# Supplementary Note: Interface Variants of a Nanobody Against a TIGR03067 Domain-Containing Protein

## Starting design and its placement

The target was a TIGR03067 domain-containing protein from a Planctomycetales bacterium, and the sequence used may be one domain of it. The binder was a nanobody of 117 residues. Nothing described here was made or assayed: the structures and the binding effects alike are model predictions.

Target sequence: MLQGSWTLVSGEQDGVEIPAADLDEYHLTITGNRHLVQWAGAVLEGTHTIDESQTPIAIDSADSVGPFEGMSLKGIVELDGNQLNICFAAPGQPRPTEFTTRDNKATVLHRWKRQDQ

Starting binder sequence: QVQLQESGGGLVEAGGSLRLSCLGSGLFDELVIVGWFRQAPGKEREFVASIRLRTGTTNYADSVKGRFTISRDNAKNTVYLQMSSLKPEDTAVYYCAGLDENYRQVWGQGTQVTVSS

This is the structural model for those sequences.
Amino acid sequence: MLQGSWTLVSGEQDGVEIPAADLDEYHLTITGNRHLVQWAGAVLEGTHTIDESQTPIAIDSADSVGPFEGMSLKGIVELDGNQLNICFAAPGQPRPTEFTTRDNKATVLHRWKRQDQ
Amino acid sequence: QVQLQESGGGLVEAGGSLRLSCLGSGLFDELVIVGWFRQAPGKEREFVASIRLRTGTTNYADSVKGRFTISRDNAKNTVYLQMSSLKPEDTAVYYCAGLDENYRQVWGQGTQVTVSS
Repeated sequence: MLQGSWTLVSGEQDGVEIPAADLDEYHLTITGNRHLVQWAGAVLEGTHTIDESQTPIAIDSADSVGPFEGMSLKGIVELDGNQLNICFAAPGQPRPTEFTTRDNKATVLHRWKRQDQ
Repeated sequence: QVQLQESGGGLVEAGGSLRLSCLGSGLFDELVIVGWFRQAPGKEREFVASIRLRTGTTNYADSVKGRFTISRDNAKNTVYLQMSSLKPEDTAVYYCAGLDENYRQVWGQGTQVTVSS
């Protein structure tokens, strides 16, 4: 179950690890099919759908605000207890098949740990 | 690939004004939000202001409300921070940063602002 508050503990963009200092800028809250992302004091909201029949599990996310409002981000998720890994391709790009950004430009991988409170 | 470059920093007397510019290159139109952040020596980086590029919606840290104005010129791929009524505590390196639709971030190199009494 994806519900809860999550802090970013690692990630990569374009095959390059996100610097540790930049991880503190991200916070994620999931309630039902809605998500709220906090980035350095800014708040972004969206909705998502999960397809557990896929391997890896598929996620489609739609932003409620932005230049691509109404477009879906295609991604994959895996949840292992209190660890949540999410990999998204940019809008219009194919869904990732692996939790890596090495072979796909404009792909992001975020690894989250559930926040206790 | 988006790149951000700040300019306009410098030395200014308390009560004075400066205008910072954040010039984007590459795929600037893929950014959803651009913000200004600052870091004083020995302190953590803090949020200053942000603007959603499509709508112009702004957000400000309480410490700068009424003194700083963030604005955009999408035709020039540029975001501005107009700083007025500057105080010595506004002294910091100011960073421009952006977030795209799949939550990837990009940071500029920073520009020094020094406010003397």

Both chains are numbered sequentially, so the nanobody positions do not follow an antibody numbering scheme.

In the modelled complex, CDR3 supplied most of the contacts. Binder Leu99 packed on the target's Tyr26, Trp39 and Leu44, Tyr103 reached the target's His35 and Asp63, and Arg104 formed a salt bridge with the target's Asp14. CDR1 and CDR2 covered the flanks, where binder Arg52 bonded to the backbone of the target's Val43 and Arg54 paired with the target's Glu69. Framework residues also took part, including Arg45, which paired with the target's Asp22 and Glu25.

## The tip of CDR3

The first variant was p.Thr55Asp + p.Glu101Ser + p.Asn102Ile. In the starting design, the reference here, Thr55 in CDR2 had no steady contact. Glu101 packed on the target's Pro91, while Asn102 packed on Leu73, Ala89 and Ala90 and its side chain bonded to the backbone of Phe88 and Ala106. The variant was predicted to bind about as well as the reference, which was kept. Ser101 moved to the target's Phe68 and Ile102 touched only Val108. Arg104 lost its salt bridge with Asp14, which may have offset any benefit.

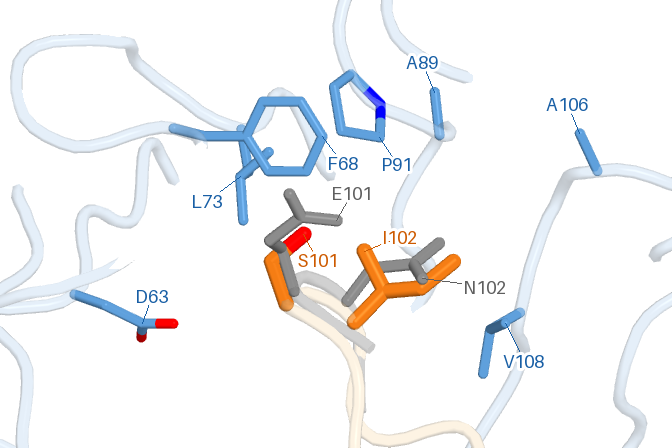
Close-up of p.Glu101Ser and p.Asn102Ile with target residues including Phe68, Leu73, Pro91 and Val108; old side chains are gray, new ones orange and the target's residues blue. The close-ups each come from a single predicted structure, whose polar contacts are dashed; the text goes by what most predictions agree on, which may be fewer bonds.

The next variant, p.Thr55Asp + p.Asn102Ile, made two of the same changes but left Glu101 in place. It was a better predicted binder than the starting design and became the reference. Ile102 now packed on the target's Leu73, Phe88, Ala89, Ala90, Thr107 and Val108, and Asp55 still touched nothing steadily. A greasy side chain probably suited this largely nonpolar patch, though the two mutations were not separated. Comparison with the previous variant indicates that Ser101 had cost the gain in this setting.

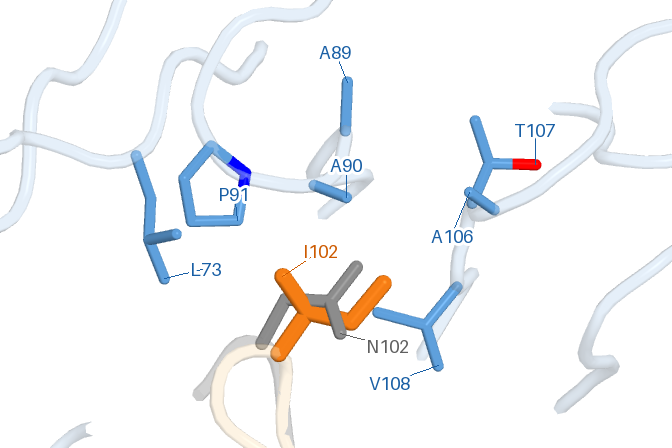
Close-up of p.Asn102Ile with target residues including Leu73, Ala89, Ala90 and Val108.

p.Ile102Met then tested another nonpolar side chain on the same patch. There was no meaningful predicted change, and the reference stood. Met102 kept every contact except the one with the target's Phe88, while Glu101 lost its packing on Pro91. The two side chains are similarly hydrophobic, which likely explains the tie.

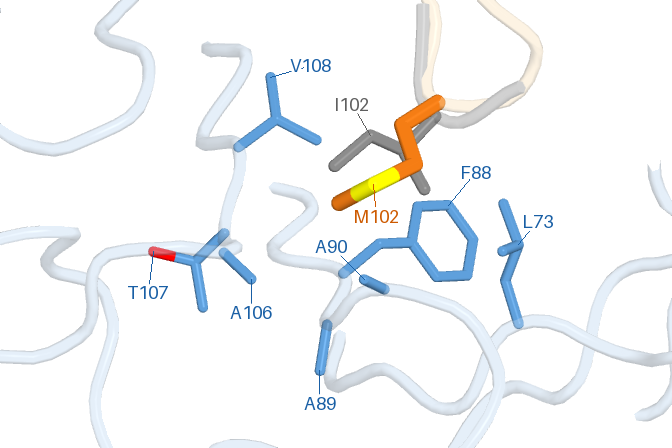
Close-up of p.Ile102Met with target residues including Leu73, Phe88, Ala89 and Val108.

## CDR1 and the Trp39 face

The variant p.Glu30Tyr + p.Leu99Ile paired a CDR1 position at the rim, where Glu30 only grazed the target's Pro67, with a CDR3 position, where Leu99 packed on the target's Tyr26 and Trp39. Predicted binding was level with the reference, which did not change. Ile99 held both of Leu99's contacts, and Tyr30 merely brushed Phe68. Leucine and isoleucine are close in size and greasiness, so the result at 99 is unsurprising.

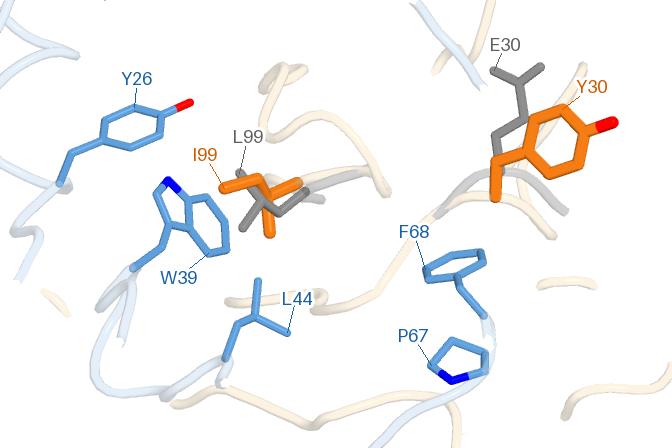
Close-up of p.Glu30Tyr and p.Leu99Ile with target residues including Tyr26, Trp39, Pro67 and Phe68.

p.Gln105Pro altered one of the busiest residues in CDR3. The backbone of Gln105 bonded to the target's Gln13, and its side chain bonded to the backbone of Asp22 and to Trp39 while packing on Tyr26 and Trp39. The variant was a much poorer predicted binder and was not carried forward. The model gave no trustworthy placement for Pro105, so its contacts cannot be read. Proline has no side-chain amide and constrains the backbone, either of which could account for the loss.

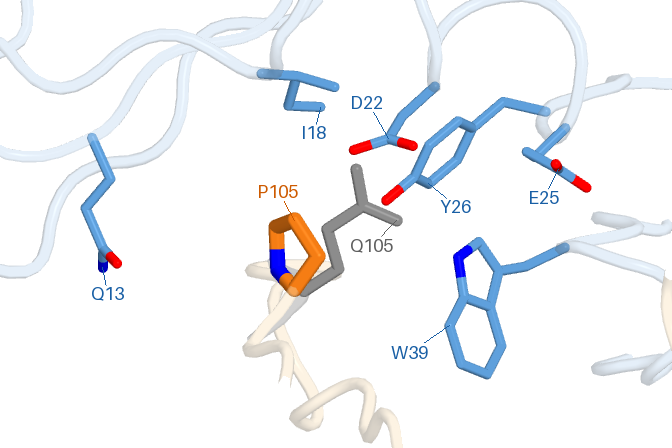
Close-up of p.Gln105Pro with target residues including Gln13, Asp22, Tyr26 and Trp39.

p.Leu99Trp returned to the residue packed on the target's Tyr26 and Trp39, this time with a large aromatic ring. A large predicted loss followed, and the reference was retained. Where Trp99 would sit could not be modelled reliably. Its bulk was probably too great for a space that leucine and isoleucine both filled.

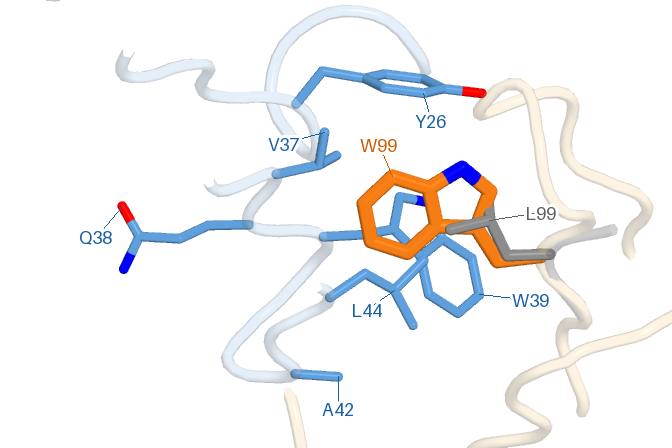
Close-up of p.Leu99Trp, the variant laid onto the earlier design's pose, with target residues including Tyr26, Trp39 and Leu44.

In p.Val32Ile + p.Ile102Asn, the CDR1 residue Val32 had packed on the target's Leu44 and Pro67, and Ile102 had covered the patch from Leu73 to Val108. The pair was expected to be a weaker binder, so the reference stayed. Ile32 shifted to the target's Phe68. Asn102 bonded through its side chain to the backbone of Ala106 but packed only on Leu73, Ala90 and Val108. Reduced nonpolar contact at 102 is a plausible cause, although Ile32 may have contributed.

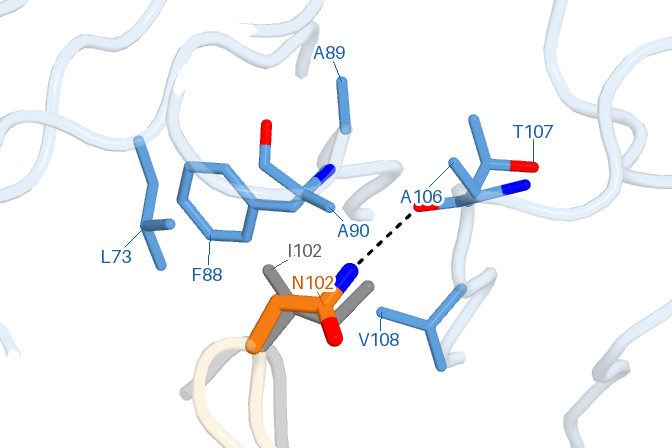
Close-up of p.Ile102Asn with target residues including Leu73, Ala90, Ala106 and Val108.

The variant p.Glu30Asp + p.Ala97Val combined the lightly engaged Glu30 with Ala97, a CDR3 residue packed on the target's Trp39. It matched the reference in predicted binding and did not replace it. Val97 still packed on Trp39, and Asp30 only skimmed Phe68. The slightly larger aliphatic side chain apparently fitted without adding a new contact.

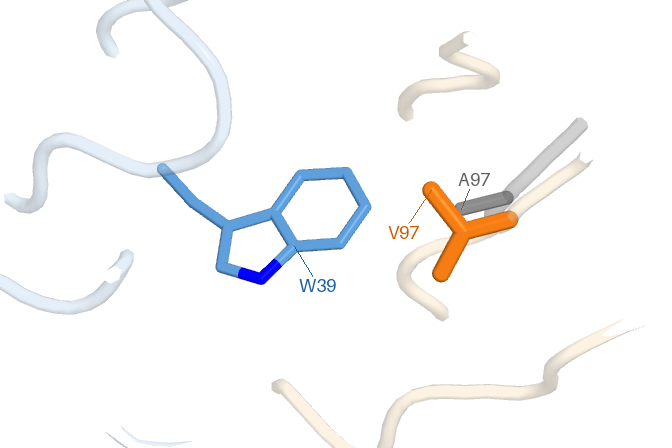
Close-up of p.Ala97Val with the target's Trp39.

p.Val32Phe put an aromatic ring where Val32 packed on the target's Leu44 and Pro67. This was a far poorer predicted binder, and the reference remained in place. No dependable position emerged for Phe32. The likeliest reason is size, since phenylalanine is much bulkier than valine.

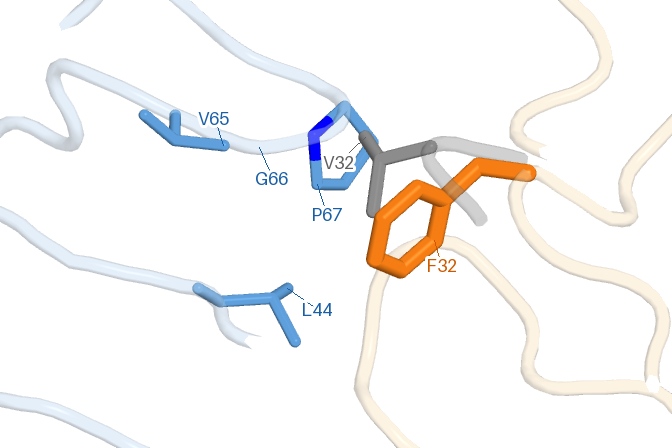
Close-up of p.Val32Phe with target residues Leu44, Val65, Gly66 and Pro67.

## The Asp14 and Asp63 side of CDR3

p.Tyr103Phe + p.Arg104Val changed two neighbors with polar partners. Tyr103 bonded through its backbone to the target's Tyr26 and through its side chain to Asp63, and it packed on Val37 and Leu44. Arg104 formed a salt bridge with Asp14 and packed on Gln13, Ala106 and Val108. The predicted loss was large, and the reference was kept. Neither new residue could be placed with confidence. Phenylalanine lacks tyrosine's hydroxyl and valine lacks arginine's charge, so both polar links were probably forfeited; their separate costs are unknown.

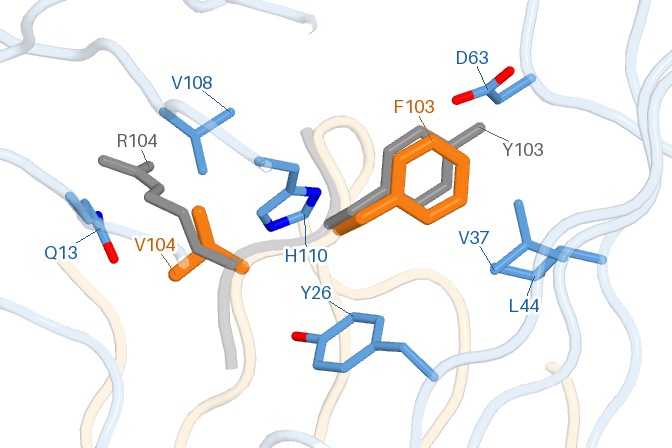
Close-up of p.Tyr103Phe and p.Arg104Val with target residues including Gln13, Tyr26, Asp63 and Val108.

## The CDR2 face

p.Arg54Asp reversed the charge of a CDR2 residue that packed on the target's Glu69 and formed a salt bridge with it. The variant was a better predicted binder and became the reference. The side chain of Asp54 bonded instead to the backbone of the target's Gly66. That new bond may have helped, but the contacts do not explain why it should outweigh a lost salt bridge.

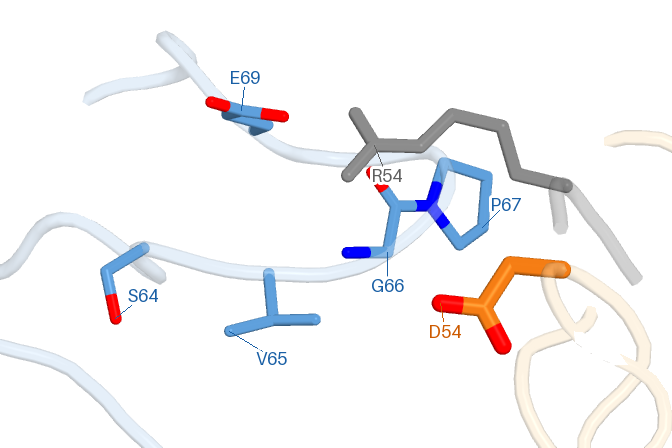
Close-up of p.Arg54Asp with target residues including Val65, Gly66 and Glu69.

p.Asp29Ser + p.Arg52Ile joined a CDR1 residue without steady contact to Arg52, whose side chain bonded to the backbone of the target's Val43. It was expected to be a far weaker binder and was set aside. The whole pose shifted: Ile52 and Ser29 had no steady contacts, Ile33 lost the target's Ala42 and Leu44, and Asn59 lost its bond to the backbone of Gly41. Isoleucine cannot replace arginine's polar bond, which may have contributed, but the mutations were not tested apart.

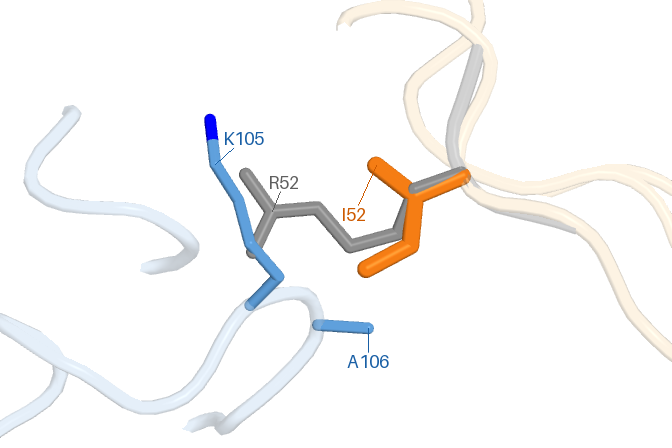
Close-up of p.Arg52Ile, the old binder laid onto the new pose, with target residues Lys105 and Ala106.

p.Arg52Ile + p.Asp54Arg + p.Glu101Ser revisited Arg52, restored arginine at 54 and replaced Glu101, which packed on the target's Phe68 and Pro91. It brought a plain predicted gain and became the reference. Ile52 packed on the target's Ala42. Arg54 paired with Glu69, bonded through its side chain to the backbone of Gly66 and packed on Val65, while Ser101 rested on Pro67 and Phe68. Arg54's opposite charge to Glu69 probably helped, but no single mutation can be credited.

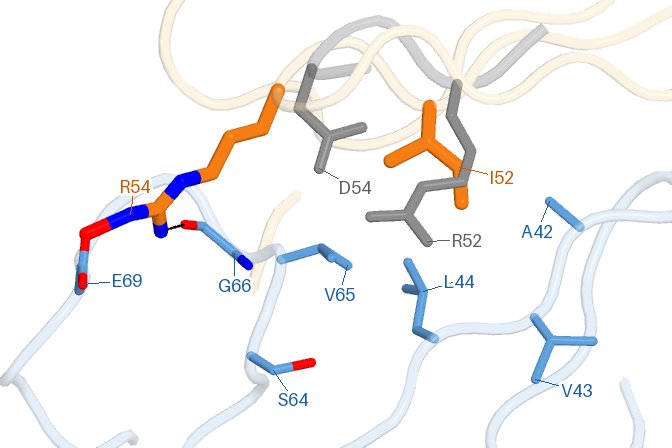
Close-up of p.Arg52Ile and p.Asp54Arg with target residues including Ala42, Val65, Gly66 and Glu69.

## CDR3 and the CDR1 rim

p.Gln105Lys changed the residue that bonded to the target's Gln13, Asp22 and Trp39 and packed on Tyr26 and Trp39. It was a poorer predicted binder, leaving the reference unchanged. Lys105 retained the bonds to Gln13 and the backbone of Asp22, but lost the Trp39 bond and the packing on Tyr26. Lysine has no amide group, which may be why the fuller set of contacts was not recovered.

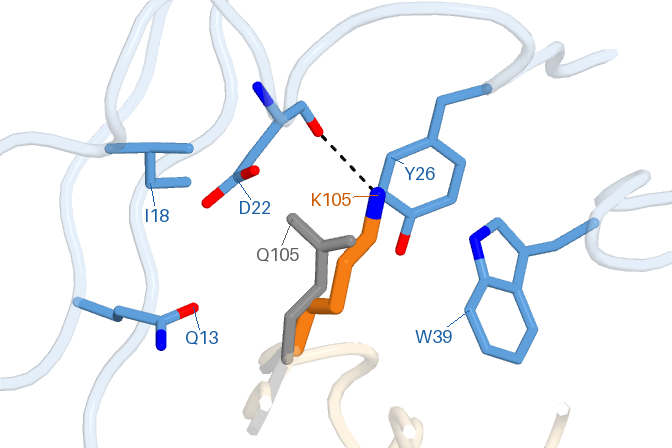
Close-up of p.Gln105Lys with target residues including Gln13, Asp22, Tyr26 and Trp39.

p.Arg54Tyr + p.Ile102Phe + p.Tyr103His altered the Glu69 salt bridge, the nonpolar patch around the target's Leu73 and the residue bonded to Tyr26 and Asp63. A severe predicted loss resulted, and the reference held. Tyr54 had no steady contact, and Phe102 reached only Leu73 and Pro91. His103 kept both hydrogen bonds but not the packing on Val37 and Leu44. Loss of arginine's charge at 54 is one likely factor among three unseparated changes.

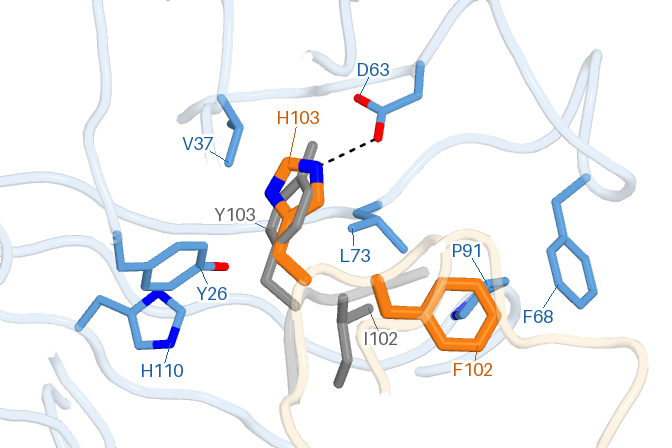
Close-up of p.Ile102Phe and p.Tyr103His with target residues including Tyr26, Asp63, Leu73 and Pro91.

p.Asp29Ser + p.Glu30Asp concerned two CDR1 residues that only grazed the target's Pro67, with Glu30 also near Phe68. Predicted binding was essentially the same, and the reference was not replaced. Ser29 made no steady contact and Asp30 just reached Phe68. With so little at stake in either contact, a neutral result is reasonable.

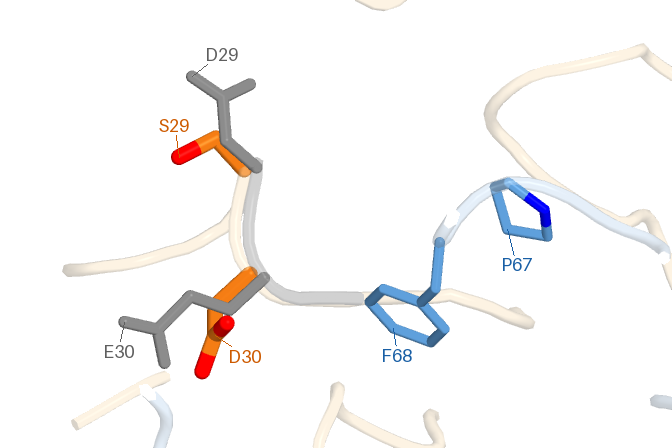
Close-up of p.Asp29Ser and p.Glu30Asp with target residues Pro67 and Phe68.

p.Gly98Ile + p.Leu99Phe enlarged two adjacent CDR3 residues: Gly98, lightly touching the target's Trp39, and Leu99, packed on Tyr26 and Trp39. It was a drastically poorer predicted binder and was not adopted. Neither replacement had a reliable modelled position. Added bulk is the probable problem, but its source could be either residue.

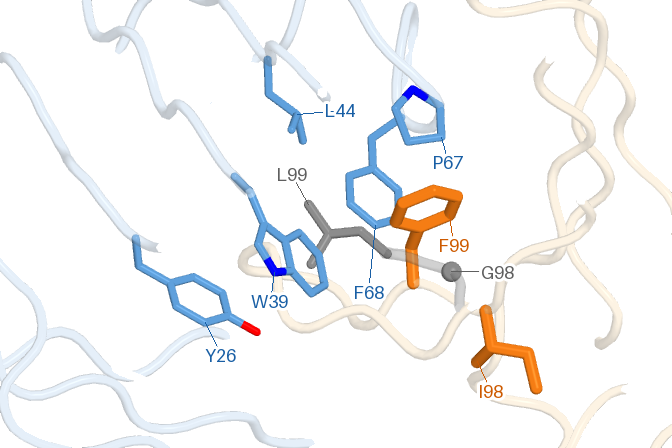
Close-up of p.Gly98Ile and p.Leu99Phe with target residues including Tyr26, Trp39 and Leu44.

p.Ser101Val + p.Ile102Gln replaced Ser101, which packed on the target's Pro67 and Phe68, and Ile102, which covered Leu73, Ala89, Ala90, Thr107 and Val108. The result was a predicted loss, and the reference was retained. Val101 packed on Phe68 and Pro91. The side chain of Gln102 bonded to the backbone of Phe88, Ala89 and Ala106, but no longer packed on Leu73 or Thr107. Those polar bonds perhaps did not repay the lost nonpolar contact.

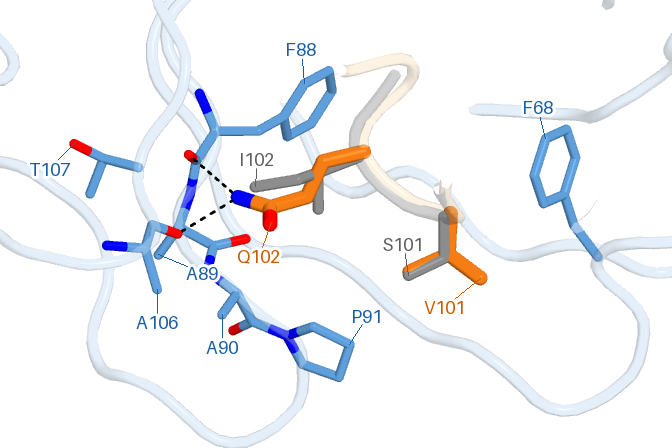
Close-up of p.Ser101Val and p.Ile102Gln with target residues including Phe68, Phe88, Ala89 and Ala106.

p.Gly35Pro + p.Ser101Pro introduced two prolines, one at a CDR1 glycine close to the target's Trp39 and one where Ser101 packed on Pro67 and Phe68. The variant was expected to be a very much weaker binder, and the reference stood. Neither proline could be positioned confidently. Proline's rigidity may have disturbed one or both loops.

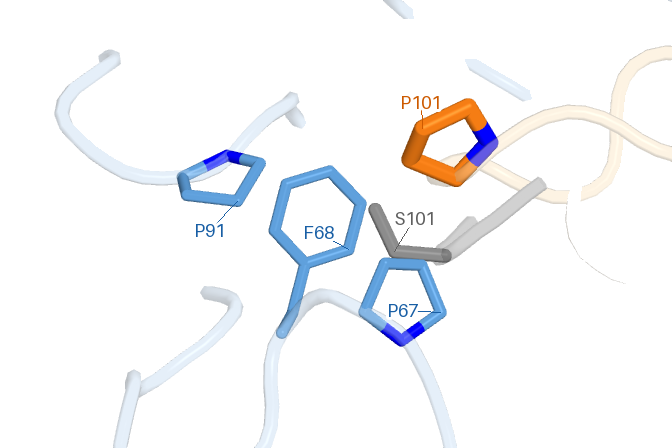
Close-up of p.Ser101Pro with target residues Phe68, Pro67 and Pro91.

## The overall best design

The best design was the p.Arg52Ile + p.Asp54Arg + p.Glu101Ser variant. Relative to the start it carried p.Arg52Ile + p.Thr55Asp + p.Glu101Ser + p.Asn102Ile, with Arg54 back in place. It was a far better predicted binder than the starting design, and its modelled interface was moderately confident.

Final binder sequence: QVQLQESGGGLVEAGGSLRLSCLGSGLFDELVIVGWFRQAPGKEREFVASIILRDGTTNYADSVKGRFTISRDNAKNTVYLQMSSLKPEDTAVYYCAGLDSIYRQVWGQGTQVTVSS

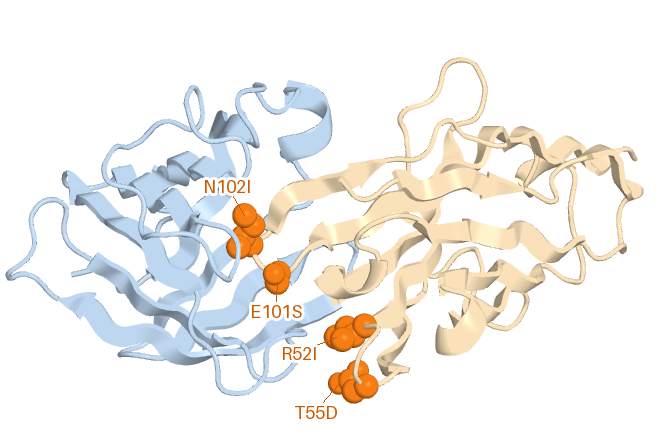
The whole final complex, with the target pale blue, the binder pale orange and the side chains that differ from the start shown as orange spheres.

## What this target wants from a binder

The predictions favor a CDR3 that combines nonpolar packing with a few exact polar contacts. At 102, isoleucine or methionine suits the target's patch of Leu73, Ala89, Ala90 and Val108; asparagine, glutamine and phenylalanine appeared in poorer variants, though always beside other mutations. At 99, leucine fits against Tyr26 and Trp39, and isoleucine seems equivalent. Tryptophan there is clearly disfavored, and phenylalanine is doubtful. Alanine or valine serves at 97.

Gln105 has the firmest support: lysine alone weakened predicted binding, and proline alone did so severely. Tyr103 and Arg104 are best kept for their links to the target's Asp63 and Asp14, although neither was tested singly. In CDR1, Val32 should not become phenylalanine.

CDR2 depends on its context. Arg54 can pair with the target's Glu69, yet aspartate was favored over it while Arg52 was present. Ile52 belonged to one much poorer variant and to the best one, so it should be judged together with its neighbors. Ser101 is likewise acceptable in the final design but was no help earlier. Positions 29 and 30 tolerate change and offer little leverage. Above all, the predictions advise against added bulk at 32 and 99, and against proline at 105.